The target was the HTH gntR-type domain of the fatty acid metabolism regulator protein from Vibrio cholerae serotype O1.

Target sequence: KSPAGFAEKYIIESIWNGRFPPGSILPAERELSELIGVTRTTLREVLQRLARDGWLTIQHGKPTKVNQF

Starting antibody Fv, numbered sequentially along each chain: VH: EVQLVESGGGLVQPGGSLRLSCAASGFTFKKFFMNWVRQAPGKGLEWVGEIGPKFFGYTTHYAESVKGRFTISRDDSKNSLYLQMNSLKTEDTAVYYCARGQAFPKYNDPEPDRDMPWGQGTTVTVSS VL: DIVMTQTPLSLSVTPGQPASISCKSSQSLKSLVAGDKRNWVLQKPGQSPQRLIYEVSNRASGVPDRFSGSGSGTDFTLKISRVEAEDVGVYYCMQDLKGWTFGQGTKLEIK

A model of the two together, with the target as the first chain:
């Protein structure tokens, strides 16, 4: 499967199973890309997509946050 | 050689407290979810809870039967897992095992770690 | 919560005969990234549990090939083609997708 597809599924499942709980802060981009095994460029694309779809909040100068629902 | 060794079991009165330890060796402890599982005399296996690695913010999850009374913690510098048990009840009497959970796969890692090592257990008896 | 329902709860088998244990989960146990999270665990008398089968059908290291697993949907089955004396113990189906959940266990005895 594609690197972006894998990273997207990884994050969504981690939110669903409570490993990234609602309202929590995701690891920094570098650390998260290393854990998942994708490039930082790929991860940024995925994080932006997940934010557009309502999973995350991304703000300049702040850690990425898992939305509450 | 992967090893998990539990300790701290004993006899305690209802309402009391006890702290169990699990010493890990032979693997990179800080990368793994770790679990506590218990087995009451003559009964089946019951999951107690888990604690995630630092990357997941040391997130914890518990079986409903122990929520609010038990707390799982870890010290990655000592390769150690802990279970703090408060407000103990007679139904908490069991052998308590620590067991290694999984490390998550990477996109380019074709051989995720598939071992599920267990310790030998430590016995907790809650009795008047 | 995920529920694992295991049948039968007890088996008594003549040596050399086959045995089969079934498990049903209350929901899909397929991870999006970590494969299928359906397992079989054996606890032999006086010993700690050990995993026999992972990802429905894969034998753990050192597990004899008379043990096999299969499954579809939310159902999965452990089969022993010819039961031997060393196979006695309690068999648990187990999920590790979201926390851990064990079935009630199946006690296997030799007749």
């Amino acid at each position: 499967k594609s690197p972006a597809g894998f990273a997207e599924k990884y994050i969504i499942e981690s939110i669903w199973n409570g490993r990234f709980p609602p309202g929590s802060i995701l690891p920094a981009e570098r650390e998260l890309s290393e854990l998942i095994g994708v490039t930082r460029t790929t991860l940024r694309e995925v994080l932006q997509r997940l934010a557009r779809d309502g999973w995350l909040t991304i703000q300049h100068g702040k850690p990425t946050k898992v939305n509450q629902f | 050689e992967v090893q998990l060794v539990e300790s701290g079991g004993g006899l305690v009165q209802p309402g009391g407290s006890l702290r169990l330890s699990c010493a890990a060796s032979g693997f990179t402890f800080k990368k793994f979810f770790m679990n506590w599982v218990r087995q009451a005399p003559g009964k089946g296996l019951e999951w107690v809870g888990e604690i995630g690695p630092k990357f997941f913010g040391y997130t914890t999850h518990y079986a409903e039967s122990v929520k609010g009374r038990f707390t799982i913690s870890r010290d990655d510098s000592k390769n150690s897992l802990y279970l703090q048990m408060n407000s103990l009840k007679t139904e908490d009497t069991a052998v308590y095992y620590c067991a290694r959970g999984q490390a998550f796969p990477k996109y380019n890692d074709p051989e995720p770690d598939r071992d599920m090592p267990w310790g030998q257990g430590t016995t907790v008896t809650v009795s008047s | 919560d995920i529920v694992m329902t295991q049948t039968p709860l007890s088996l008594s088998v003549t040596p050399g005969q086959p045995a089969s244990i079934s498990c049903k989960s209350s929901q899909s146990l397929k991870s999006l990234v970590a494969g299928d999270k359906r397992n079989w665990v054996l606890q032999k008398p006086g010993q700690s549990p050990q995993r026999l089968i992972y990802e429905v059908s894969n034998r753990a290291s050192g597990v004899p090939d008379r043990f096999s697993g299969s499954g579809s949907g939310t159902d999965f089955t452990l089969k022993i083609s010819r039961v031997e004396a060393e196979d006695v113990g309690v068999y648990y189906c187990m999920q590790d997708l979201k926390g851990w959940t064990f079935g009630q266990g199946t006690k296997l005895e030799i007749k």

Nothing was measured in the laboratory; all structures and effects on binding were computed predictions.

The first mutant was VL L32S + VL R38L, and the predicted verdict was a binder equivalent to the start. In CDR-L1, VL S32 gave up packing against target E13 but kept the backbone hydrogen bond to it, which needs no particular side chain, and still touched target K9. VL position 38 made no lasting contact in either form. The start remained the running best.

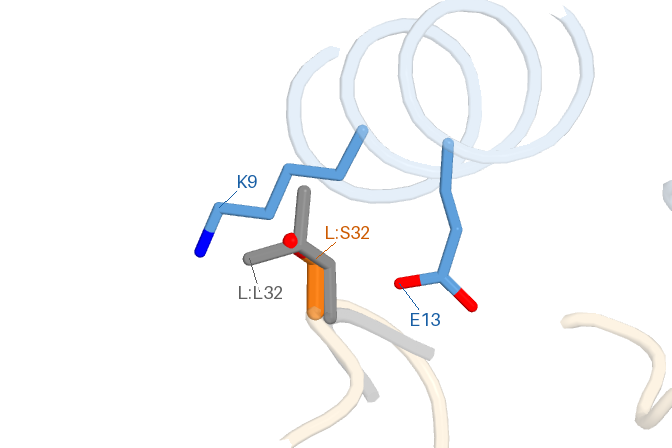
VL L32S beside target K9 and E13, with the old side chain gray, the new one orange and target residues blue. Here and below, any dashes link polar atoms that lie close in one sampled model; a bond that most other predictions lack is treated as absent in the text.

VH F104H made predicted binding weaker. This CDR-H3 phenylalanine had rested against target Y10 and R19, whereas histidine met target L35 and hydrogen-bonded to its backbone. Framework residue VH H61 also lost its hydrogen bond to the target G18 backbone. The site probably suited a nonpolar side chain better than a polar ring.

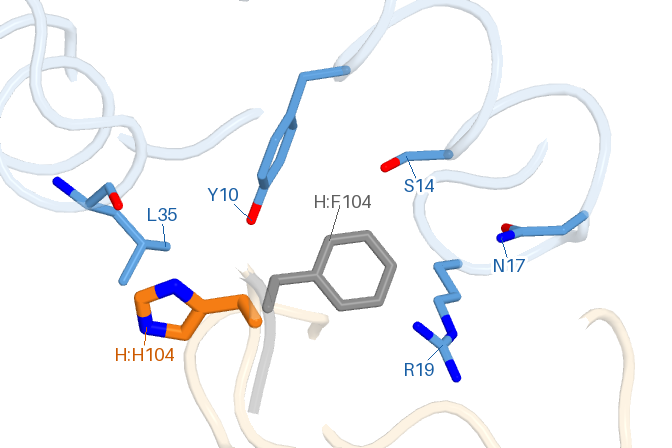
VH F104H with target Y10, R19 and L35.

What VH Y107M did was leave modelled binding about as it was. In CDR-H3, methionine lost the tyrosine's contacts with target K1, S2 and V38, but still packed against P3 and F6, added G37 and kept the backbone hydrogen bond with I36. New contacts between VH P105 and target Y10 may have offset the losses. The mutation was not kept.

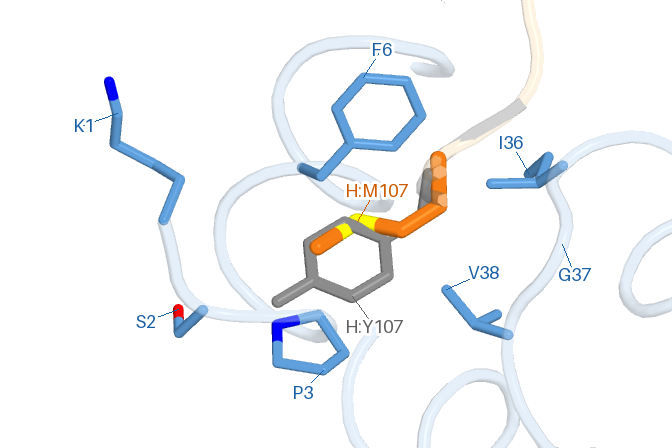
VH Y107M with target K1, P3, F6 and I36.

VH Y107H + VL Q27Y + VL V33M appeared detrimental to predicted binding. VH H107 held on to target P3, F6 and I36 but lost K1, S2 and V38. VL M33 left the valine's patch of target F6, K9 and Y10 for I12, W16 and W55, while VL position 27 only grazed target W16 before and after. Since similar losses had been tolerated with VH Y107M, the displaced CDR-L1 contact was a plausible cause, though it was not isolated.

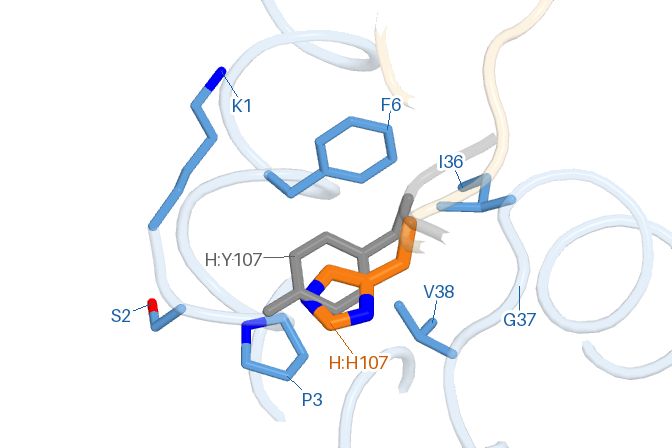
VH Y107H with target K1, P3, F6 and I36.

When given VH F104L, the binder was expected to bind slightly more strongly. Leucine only brushed target Y10 and L35, where phenylalanine had packed against Y10 and R19, and neighbouring VH P105 settled onto target Y10. That proline contact had also formed in the weaker histidine mutant, so the contacts did not readily explain the small gain. This mutant became the running best.

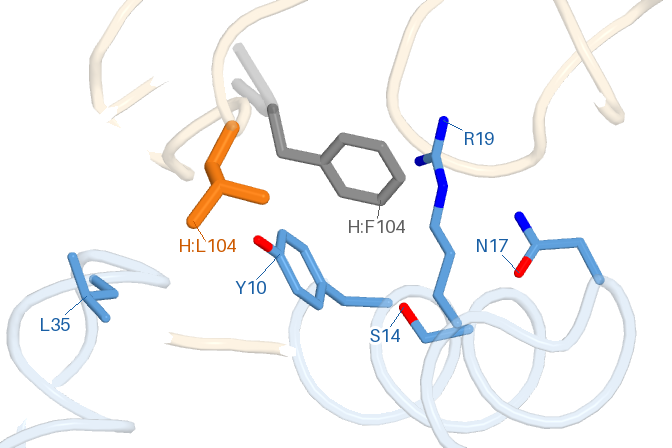
VH F104L with target Y10, R19 and L35.

For VH F33Y + VL S31Y + VL L32R, the computed verdict was a severely impaired binder. Both CDR-L1 hydrogen bonds to target E13 disappeared: VL Y31 lay against target W16 instead, and VL R32 scarcely reached target D53 and W55. In CDR-H1, VH Y33 added a hydrogen bond to target R19, but VH T59 lost that arginine and VH H61 lost its bond to target G18. The bulkier VL residues may have forced the shift in pose, although none of the three mutations was tested alone.

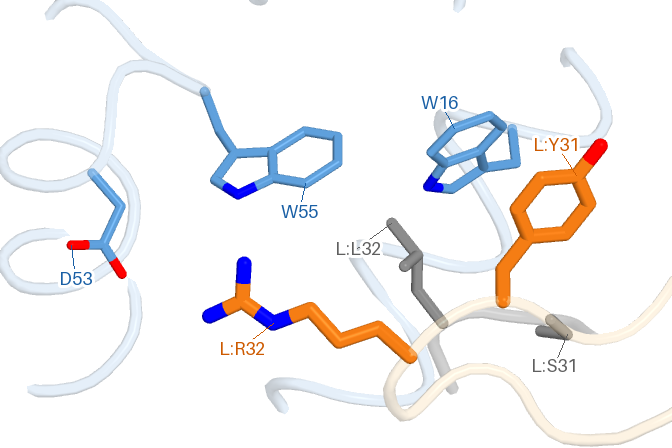
VL L32R and VL S31Y near target W16, D53 and W55, with the old binder laid onto the new pose.

The effect of VH F33A + VH Q102E was to boost predicted binding. Alanine removed the ring that had lain against target R19, and VH E102 in CDR-H3 lost the glutamine's marginal contact with the same residue. Elsewhere, VH L104 gained packing against target Y10 and R19 and VH T59 against target P21, while VH F55 lost target F20, P27 and L32. These mixed changes gave no clear reason for the gain. Both mutations were carried forward.

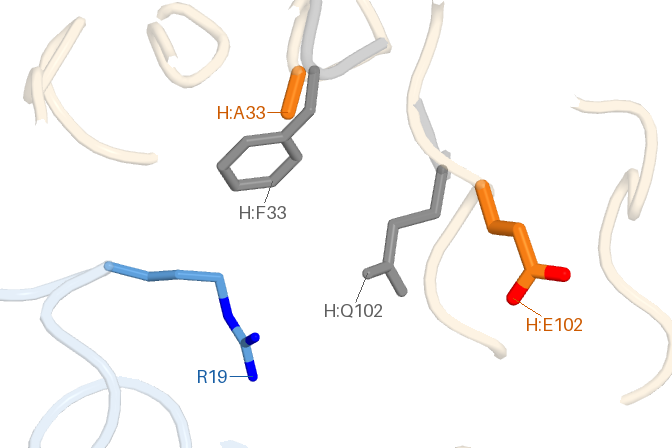
VH F33A and VH Q102E with target R19.

VH F55I made modelled binding stronger. In the running best, this CDR-H2 phenylalanine packed only against target L35, whereas isoleucine also reached P27 and E31. The compact, branched side chain seemed to fit better on this surface, where a proline, a leucine and the aliphatic part of a glutamate can all offer nonpolar contact. The mutation was kept.

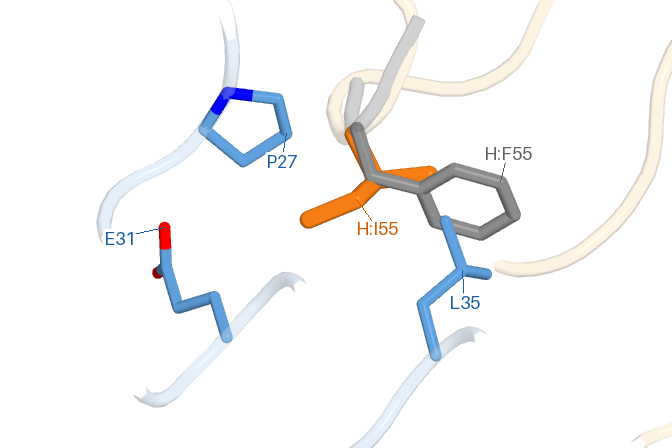
VH F55I with target P27, E31 and L35.

What VH I55V + VH L104F + VL L97N did was reduce expected binding. VH V55 touched the same target residues as isoleucine, and VH F104 kept target R19 but lost Y10. In CDR-L3, VL N97 lost the leucine's backbone hydrogen bond to target N17 and only skimmed target N17 and R19. Undoing the mildly favorable VH F104L may have contributed, but the effects could not be separated.

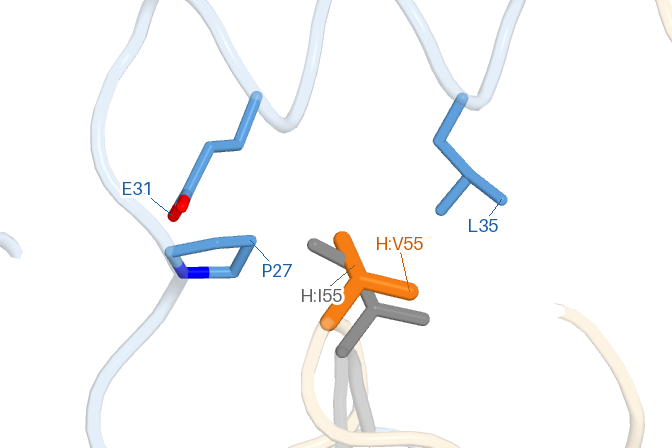
VH I55V with target P27, E31 and L35.

VH P112Y + VL R38L + VL K98I appeared inconsequential for predicted binding. Neither VH position 112 in CDR-H3 nor VL position 38 engaged the target consistently, before or after. In CDR-L3, VL I98 added target W16 to the lysine's contact with target N17, without evident benefit. The running best was unchanged.

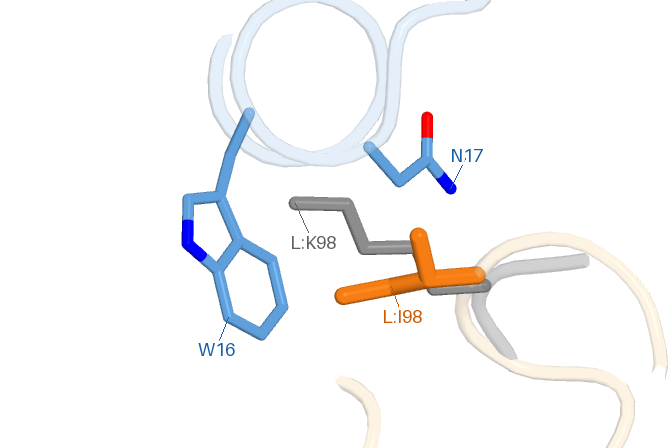
VL K98I with target W16 and N17.

With VL K98V alone, the binder was predicted to bind about as strongly as the running best. The shorter valine kept only a glancing contact with target N17, while VH K106 picked up target G37. Together with the preceding mutant, this suggested that VL position 98 did not depend on the charge or length of lysine. The mutation was not retained.

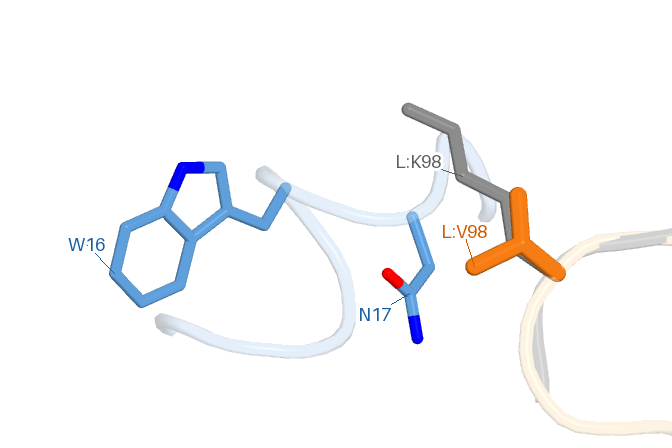
VL K98V with target W16 and N17.

For VH A33F + VH K54R + VH G101E, the modelled verdict was an improved binder. None of the replaced residues had made a stable target contact. Now VH R54 in CDR-H2 formed a salt bridge with target E31, VH E101 in CDR-H3 formed one with target R19, and the restored VH F33 packed against that arginine. Target R19 also gained a salt bridge from VH E50 and packing from VH T59 and H61, although VH L104 lost target Y10 and R19. Better charge pairing was a likely explanation, but no single mutation could be credited. All three entered the running best.

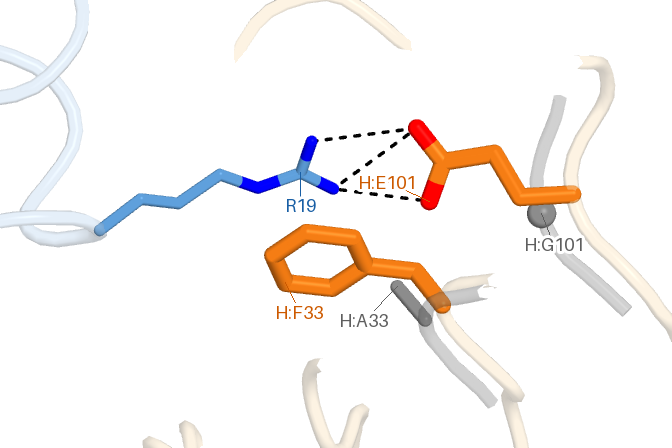
VH A33F and VH G101E with target R19.

VH F56Q made computed binding weaker. The CDR-H2 phenylalanine had spanned target R19, F20 and L35, whereas glutamine reached only F20. A flexible polar amide was probably a poor substitute for an aromatic ring on this largely hydrophobic patch.

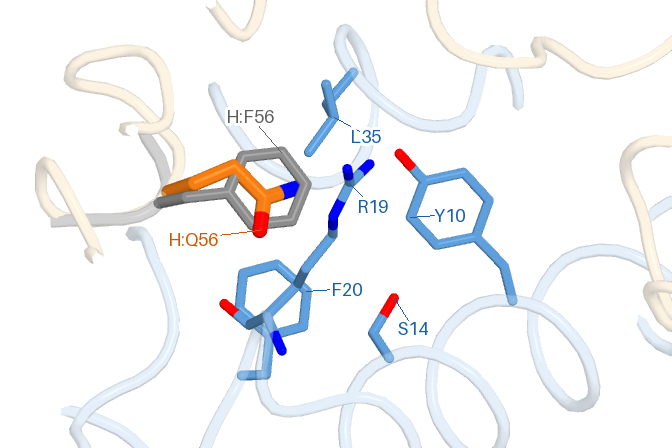
VH F56Q with target R19, F20 and L35.

The net effect of VH G57S + VL L97Y was to leave predicted binding much as it was. VH position 57 in CDR-H2 had no persistent target contact either way. VL Y97 traded packing against target W16 for packing and a hydrogen bond with target E13, while VL K98 lost target W16 and N17 and VH H61 lost its packing against target G18. Gains and losses may have cancelled, and neither mutation was kept.

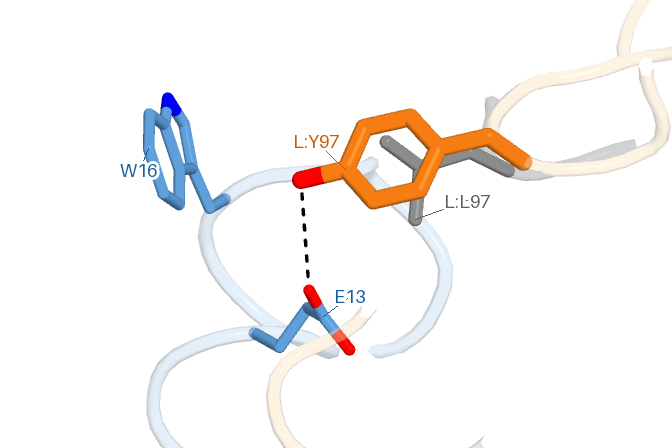
VL L97Y with target E13 and W16.

The best design overall differed from the start by VH K54R + VH F55I + VH G101E + VH Q102E + VH F104L, with VL unchanged. It was predicted to bind far better than the start, through a confidently modelled interface.

Its sequence: VH: EVQLVESGGGLVQPGGSLRLSCAASGFTFKKFFMNWVRQAPGKGLEWVGEIGPRIFGYTTHYAESVKGRFTISRDDSKNSLYLQMNSLKTEDTAVYYCAREEALPKYNDPEPDRDMPWGQGTTVTVSS VL: DIVMTQTPLSLSVTPGQPASISCKSSQSLKSLVAGDKRNWVLQKPGQSPQRLIYEVSNRASGVPDRFSGSGSGTDFTLKISRVEAEDVGVYYCMQDLKGWTFGQGTKLEIK

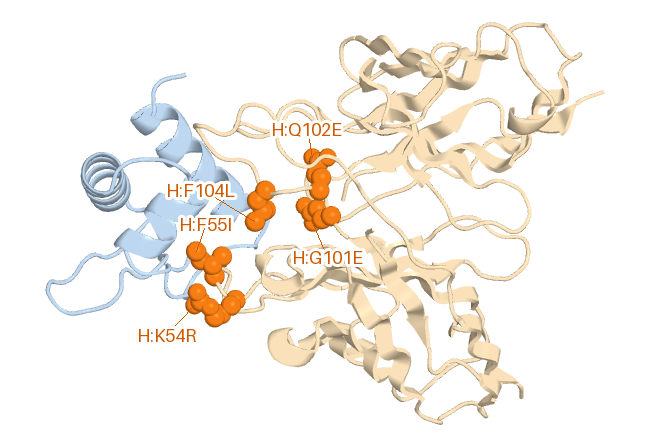
The whole final complex, with the target pale blue, the binder pale orange and side chains that differ from the start as orange spheres.

The predictions favored a binder that surrounded target R19 with acidic side chains at VH 50 and 101 and aromatic rings at VH 33 and 56, and that met target E31 with arginine at VH 54. The evidence for VH R54 and E101 came from a combined mutant, and the ring at VH 33 was dispensable in one background. Single mutations supported a branched aliphatic residue at VH 55, phenylalanine at VH 56 and, slightly, leucine at VH 104. The rest of the interface relied largely on VH 107, which packed against target P3 and F6 as either tyrosine or methionine, and on VL S31, L32 and V33, which together hydrogen-bonded to target E13 and covered target F6, K9 and Y10. VL 38 and 98 tolerated change without benefit. The predictions argued against polar replacements at VH 56 and 104 and, less certainly, against bulkier residues at VL 31 to 33 that could move CDR-L1 from its place on the target helix.